Interviewer: This site mixes greasy side chains, exposed backbone and charges of both signs. How does a 67-residue minibinder satisfy them together? The target is the cyclophilin-type PPIase domain of bovine spliceosome-associated protein CWC27 homolog.

Target sequence: TNGKVLLKTTAGDIDIELWSKEAPKACRNFIQLCLEAYYDNTIFHRVVPGFIVQGGDPTGTGTGGESIYGVPFKDEFHSRLRFNRRGLVAMANAGPHDNGSQFFFTLGRADELNNKHTIFGKVTGDTVYNMLRLTEVDIDDEERPRNSHKIRSCEV

Starting binder: MTEEELDAFERAFRARYAERAQLRKEALSRGDRRLARQLQPGKGDYMILIYIEAQRERLAREREAAR

Predicted structure:
Amino acid sequence: TNGKVLLKTTAGDIDIELWSKEAPKACRNFIQLCLEAYYDNTIFHRVVPGFIVQGGDPTGTGTGGESIYGVPFKDEFHSRLRFNRRGLVAMANAGPHDNGSQFFFTLGRADELNNKHTIFGKVTGDTVYNMLRLTEVDIDDEERPRNSHKIRSCEV
Amino acid sequence: MTEEELDAFERAFRARYAERAQLRKEALSRGDRRLARQLQPGKGDYMILIYIEAQRERLAREREAAR
């Protein structure tokens, strides 16, 4: 019932457990984009140490990416899913009901994001250390890694 | 994060955010819709603003608790 996705990245593989019951539209979107190789060669374009690492934009600019639905889709908040730990996987947005393709991992507790971003999964096992390696890069004045890690491919 | 570090982070981010907004306004005024779309706020910019505000509130609470 819970899906799994493996992101094969330049920082190592990242194994993600998806919470399809709680966030069905976000999970379906993420799975399908992986299957379509939509995320292949996309960079992790924003790193804020201690907070988040963000990717999933084929343009690499932070303003791009589309959902499988052709339009931005609704938020899926759940009272039991809180930004209370690192390794959560959530949708980036520029406001309510604005989910596209961009997603982020938490690097720690981030309660300020509760009810503002859809949590749809978690990084599992020791692959959380590969997630942390995404942040082991020089970061410029714009929160961009100077030598960005990227998703090489996805396995569903 | 110290208050001094947060001040520097916020100052840099808001300057970039404002510059992009100004460039977008100029693109719209001359009808360059493609550039204006590229200059809209990024996904996740709002999250950074939320983060900054939350850090301010945390530091304010720490100052009050230290009295």

Designer: It has to cover nonpolar surface while giving partners to the polar groups it buries. All structures and outcomes here are model predictions, not experimental measurements. Each step is compared with the parent, the best design so far.

Interviewer: The first step is binder Met47 to Arg, in helix 3. The methionine rests against target Phe51, Ile52, Phe104, Leu113 and His117.

Designer: It ranks far lower, with no reliable placement of the binder. This hydrophobic pocket probably cannot accommodate a charge.

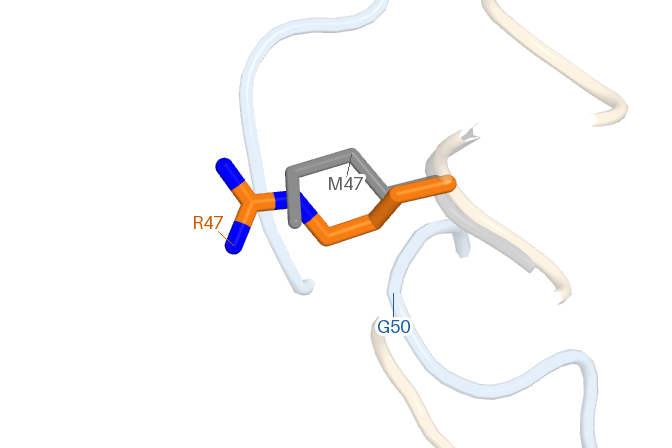
Met47 to Arg near target Gly50, with the old binder overlaid on the new pose, the old side chain gray, the new orange and the target blue. Dashes in these pictures mark polar contacts in a single prediction; only those that persist from model to model count as bonds in the text.

Interviewer: What about Ile50 to Leu? That helix 3 isoleucine touches target Glu112 and Lys116.

Designer: It ranks slightly higher and becomes the parent. Leucine also reaches target Leu113, while binder Tyr46 gains packing and a hydrogen bond with target Lys116. The different branching may fit a little better.

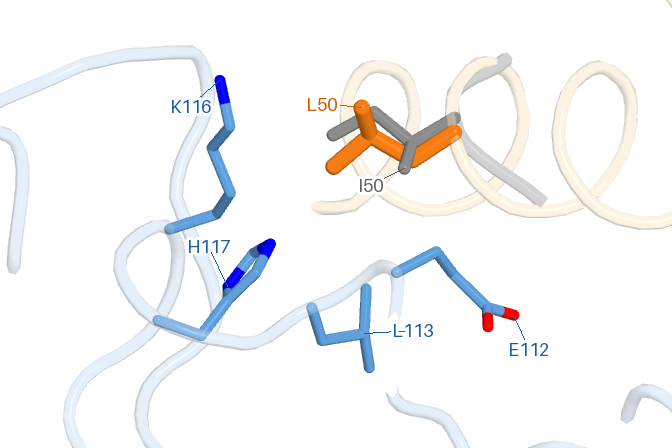
Ile50 to Leu, with target Glu112, Leu113, Lys116 and His117.

Interviewer: Next come Gly42 to Gln, Lys43 to Asp and Ala54 to Lys. In the binder's loop, Gly42 grazes the target, while Lys43 forms a salt bridge with target Asp98. Binder Ala54, in helix 3, touches target Glu112.

Designer: The combination is predicted to be severely damaging, and no dependable pose emerges. An acid facing target Asp98 is a plausible cause, but this step cannot separate the changes.

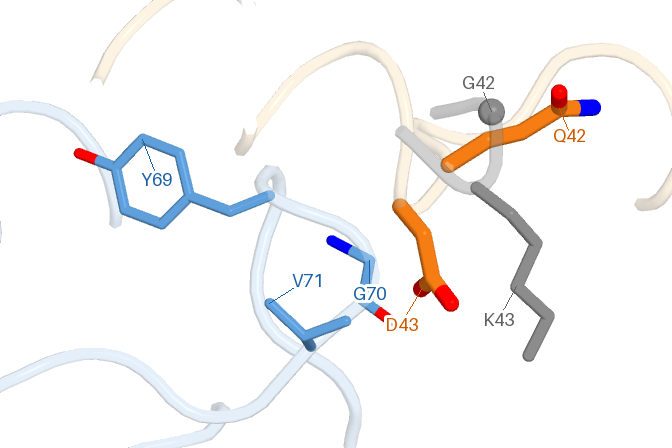
Lys43 to Asp and Gly42 to Gln, old binder overlaid on the new pose, near target Tyr69, Gly70 and Val71.

Interviewer: And Arg16 to His, Gln38 to Lys and Asp45 to Gln, one in each helix? The old residues respectively pair with target Glu143, hydrogen-bond through the backbone to target Thr63, and pair with target Arg46.

Designer: That underperforms in silico. Binder His16 hydrogen-bonds to target Glu142, but the other new residues make no lasting contact. Lost interactions may outweigh gains elsewhere, though no single change can be blamed.

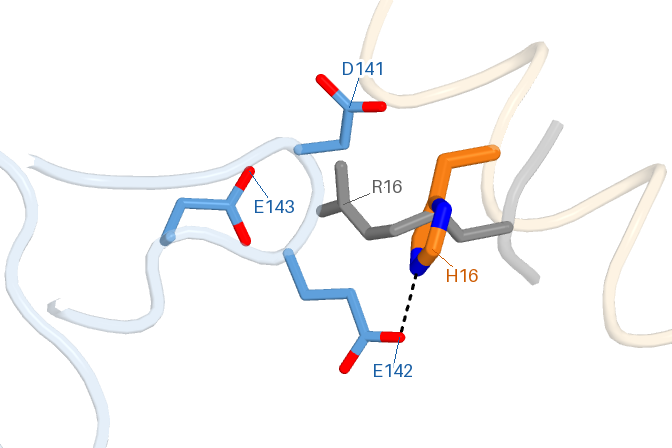
Arg16 to His, with target Asp141, Glu142 and Glu143.

Interviewer: Take Lys43 to Tyr. Besides its salt bridge, the lysine bonds through its backbone to target Gln54 and Gly62.

Designer: It ranks lower. Those backbone bonds survive, and the ring lies against target Ala92, Asn93 and Gln102. That packing apparently cannot replace the charge pairing with target Asp98.

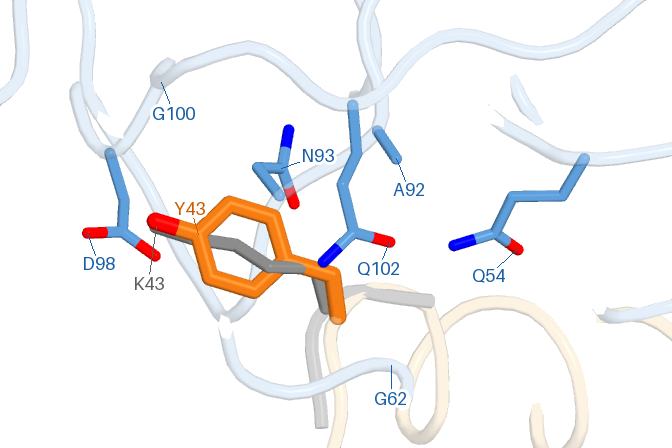
Lys43 to Tyr, with target Gln54, Gly62, Ala92, Asn93, Asp98 and Gln102.

Interviewer: How does Ala54 to Asp fare, where alanine touches target Glu112?

Designer: It is predicted to be harmless, but the parent stays. Aspartate keeps that contact despite the like charges, perhaps because water screens them.

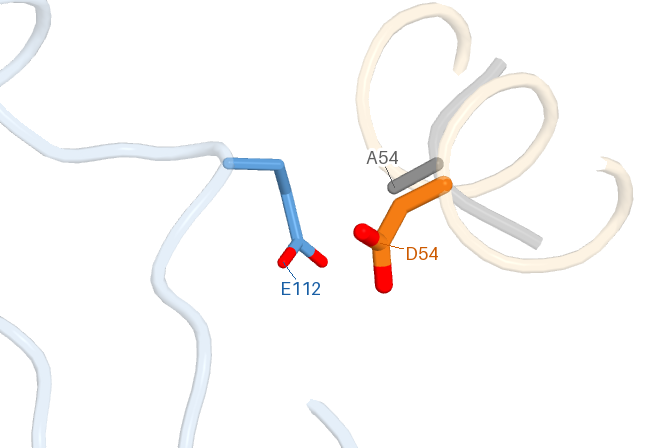
Ala54 to Asp, beside target Glu112.

Interviewer: And Met47 to Leu, in the pocket around target Phe51 and Phe104?

Designer: It ranks about level and is not adopted. Leucine keeps the pocket contacts except target Ile52, suggesting that another nonpolar side chain of similar size can serve.

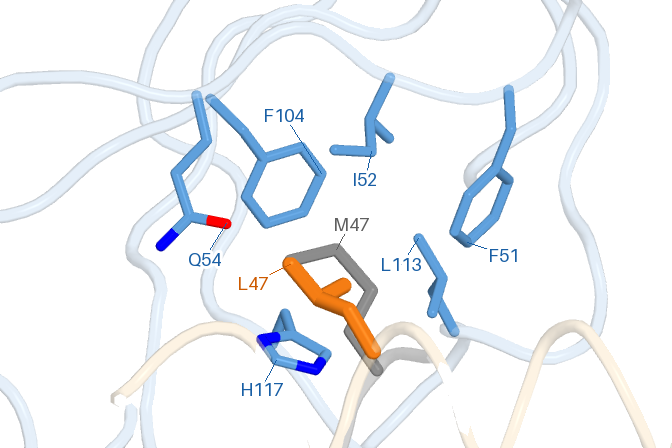
Met47 to Leu, with target Phe51, Ile52, Phe104, Leu113 and His117.

Interviewer: Now Gln38 to Asn, Tyr46 to Leu and Met47 to Val. The glutamine's backbone bonds to target Thr63, the helix 3 tyrosine meets target Ala94, Gly95 and Lys116, and the methionine occupies the pocket.

Designer: Together they are predicted to diminish binding. Asparagine retains the backbone bond, leucine only brushes the surface, and valine stays in the pocket. The shorter valine may fill it poorly, but its effect is not isolated.

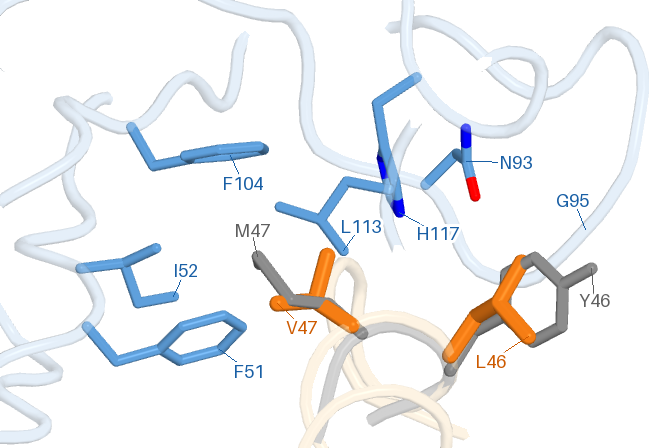
Met47 to Val and Tyr46 to Leu, with target Phe51, Asn93, Gly95, Phe104, Leu113 and His117.

Interviewer: What of Pro41 to Leu? This loop proline just skims target Thr63.

Designer: It is predicted to be harmful, although leucine gains contact with target Ala94. The contacts don't explain that; proline may help hold the loop's shape.

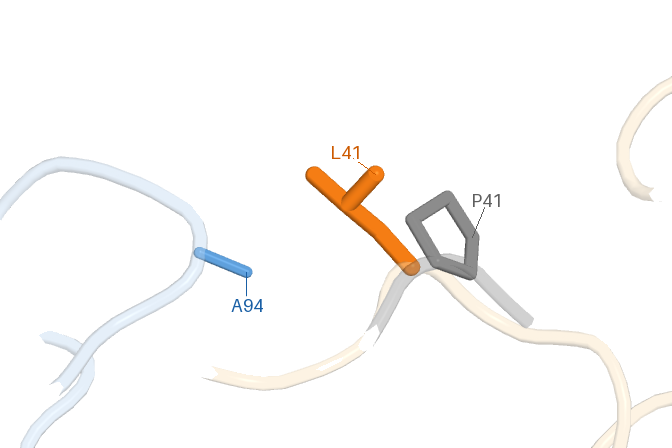
Pro41 to Leu, beside target Ala94.

Interviewer: In the same loop, Gly44 to Trp? The glycine's backbone hydrogen-bonds to target Arg46 and Asn93.

Designer: This ranks lower. Tryptophan reaches target Val48, Ile52 and Glu143, among others, but the glycine's bonds vanish, along with binder Lys43's backbone bonds and binder Asp45's salt bridge. The bulk probably displaces the loop.

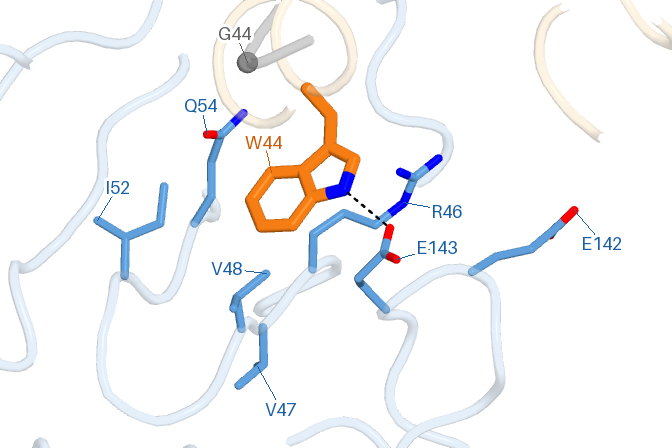
Gly44 to Trp, with target Arg46, Val47, Val48, Ile52, Gln54 and Glu143.

Interviewer: Consider Arg16 to Glu. The helix 1 arginine engages the target's acidic Asp141, Glu142 and Glu143.

Designer: The reversal is predicted to be tolerated, without replacing the parent. Glutamate sits near target Glu142 but forms a salt bridge with target Arg144, which may compensate.

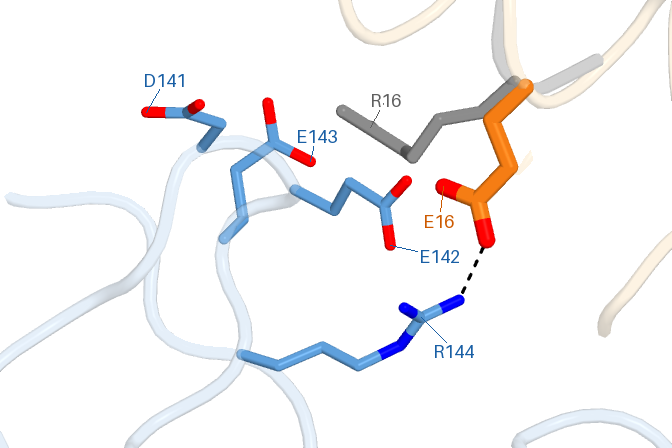
Arg16 to Glu, with target Asp141, Glu142, Glu143 and Arg144.

Interviewer: Suppose Asp45 to Glu, Met47 to Phe and Ala54 to Asp come together. The originals meet target Arg46, the pocket and target Glu112, respectively.

Designer: The design underperforms badly in silico, and its pose is uncertain. The rigid ring may crowd the pocket, though the changes could also interact.

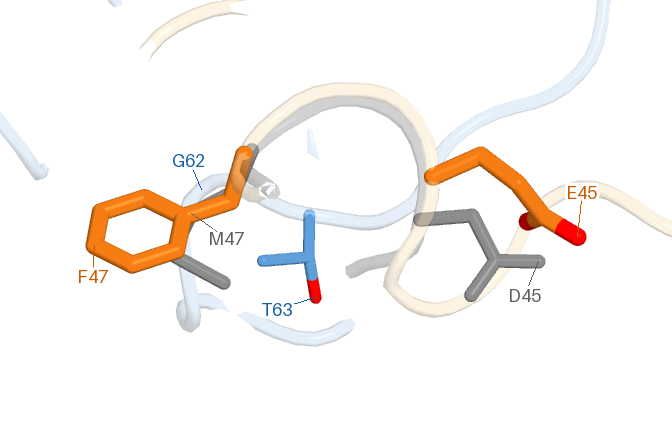
Met47 to Phe and Asp45 to Glu, old binder overlaid on the new pose, near target Gly62 and Thr63.

Interviewer: And Tyr51 to Leu? This helix 3 tyrosine covers target Val48 and Phe51.

Designer: That is predicted to diminish binding. Leucine keeps target Phe51 but misses Val48, so the broader ring probably spans this patch better.

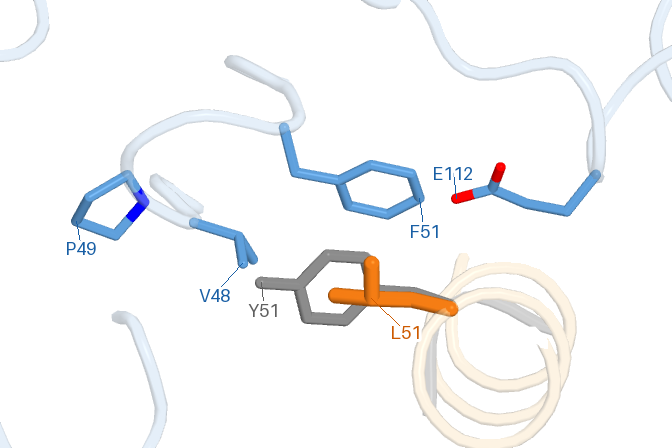
Tyr51 to Leu, with target Val48, Pro49, Phe51 and Glu112.

Interviewer: What does Asp45 to Glu do alone, at the salt bridge with target Arg46?

Designer: The ranking is essentially unchanged, and the parent stays. Glutamate hardly contacts that arginine, so the bridge seems dispensable, perhaps offset by a new bond to it from binder Lys43's backbone. With both acidic changes tolerated singly, suspicion in the earlier trio falls on binder Phe47.

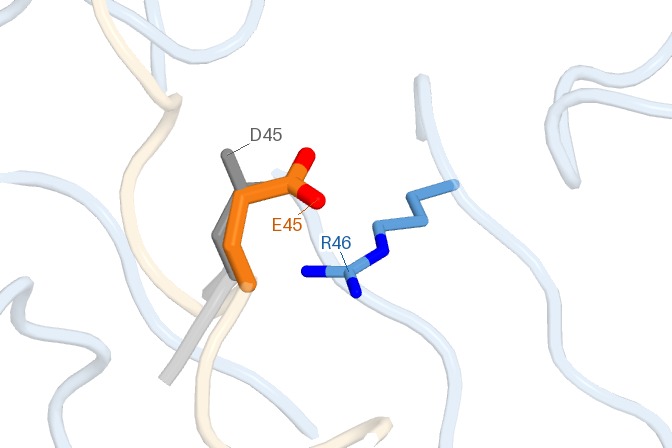
Asp45 to Glu, beside target Arg46.

Interviewer: And Lys43 to Asp alone, where lysine pairs with target Asp98?

Designer: It ranks far lower, with no trustworthy pose. Repulsion from that aspartate is a likely reason, which would explain why an acid costs more than neutral tyrosine.

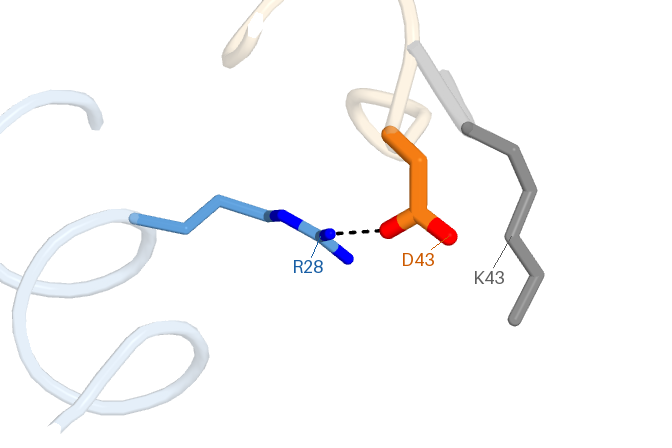
Lys43 to Asp, old binder overlaid on the new pose, near target Arg28.

Interviewer: Next is Tyr17 to Leu, in helix 1. The tyrosine has no consistent target contact.

Designer: It outperforms the parent in silico and is carried forward. Leucine makes no stable contact either, and binder Tyr46 loses its hold on target Lys116. The contacts leave the gain unexplained; the binder's internal packing might be involved.

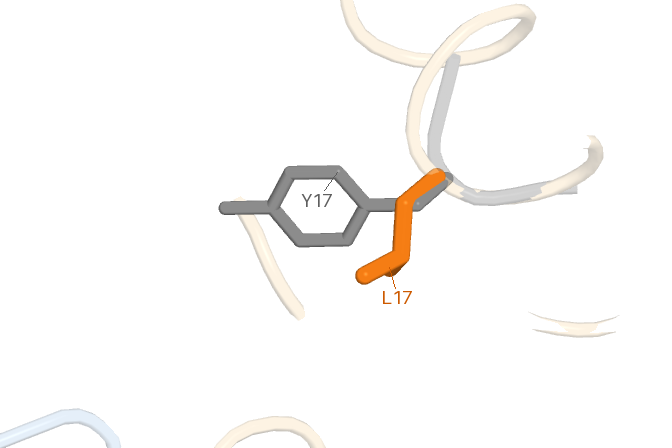
Tyr17 to Leu, with no target residue close enough to draw.

Interviewer: How about Asp45 to Asn, Tyr46 to Glu and Arg67 to Gln? The aspartate pairs with target Arg46, while neither the tyrosine nor the terminal arginine now holds the target.

Designer: The set is predicted to be harmless, though it is not kept. Asparagine hydrogen-bonds to target Arg46, and the others remain unengaged. A neutral partner may be enough for that arginine.

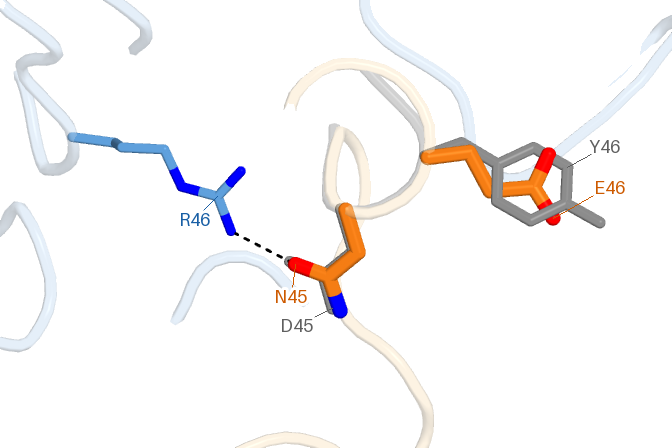
Asp45 to Asn and Tyr46 to Glu, with target Arg46.

Interviewer: Then Lys25 to Arg in helix 1, with Gly42 to Gln and Tyr46 to Glu? Only the glycine touches the target, lightly, at Gly62, Thr63 and Ala94.

Designer: These are predicted to boost binding, and all three enter the parent. Binder Gln42 hydrogen-bonds to target Arg46 and lies against target Gly62, while the others make no persistent contact. Glutamine is the plausible contributor, but no step isolates it.

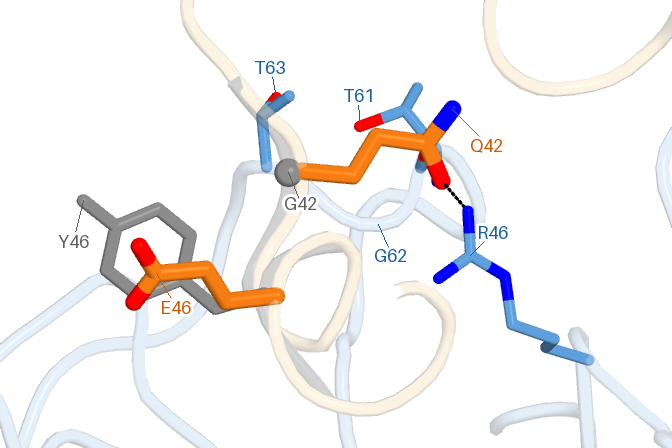
Gly42 to Gln and Tyr46 to Glu, with target Arg46, Thr61, Gly62 and Thr63.

Interviewer: What about Phe9 to Asn, Phe13 to His and Ala54 to Lys? In binder helix 1, Phe9 rests on target Glu143 and Phe13 grazes it and target Arg46. The alanine touches target Glu112.

Designer: This ranks lower. Histidine hydrogen-bonds to target Glu143 and lysine keeps the alanine's contact, but asparagine disengages, and binder Arg16 shifts its salt bridge to target Glu142. Losing the phenylalanines may loosen helix 1, though the causes remain entangled.

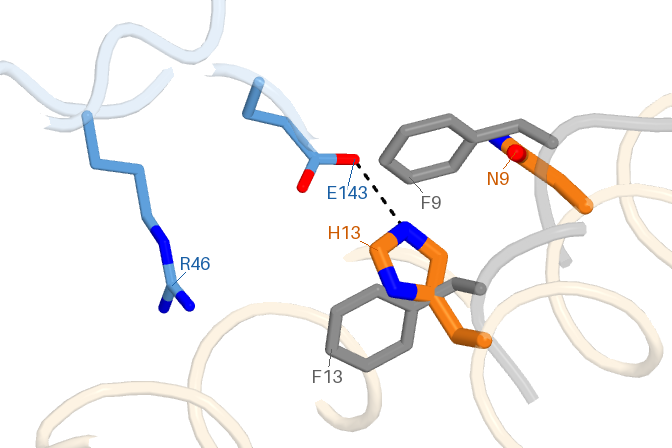
Phe13 to His and Phe9 to Asn, with target Arg46 and Glu143.

Interviewer: Which design is best overall?

Designer: The one carrying Ile50 to Leu, Tyr17 to Leu, Lys25 to Arg, Gly42 to Gln and Tyr46 to Glu. It ranks far higher than the start, with a confidently predicted interface.

Final binder: MTEEELDAFERAFRARLAERAQLRREALSRGDRRLARQLQPQKGDEMILLYIEAQRERLAREREAAR

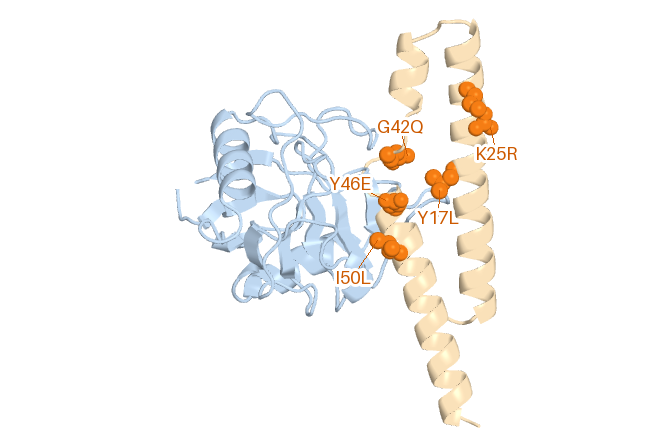
The final complex, with the target pale blue, the binder pale orange and side chains that differ from the start as orange spheres.

Interviewer: So what does this target want from a binder?

Designer: The predictions favor a hydrogen-bonded loop followed by a helix with a nonpolar face. In the binder's loop, that means proline at 41, lysine at 43 facing target Asp98, glycine at 44, and possibly glutamine at 42 for target Arg46. On helix 3, they favor methionine or leucine at 47 for the pocket, leucine by a small margin at 50, and tyrosine at 51 across target Val48 and Phe51. Away from the interface, leucine is preferred at 17.

Binder positions 16, 45 and 54 look more forgiving. The predictions argue most strongly against arginine at 47 and aspartate at 43, and also against bulk at 44 or a smaller side chain at 51. Valine and phenylalanine at 47 are suspect, though seen only alongside other changes.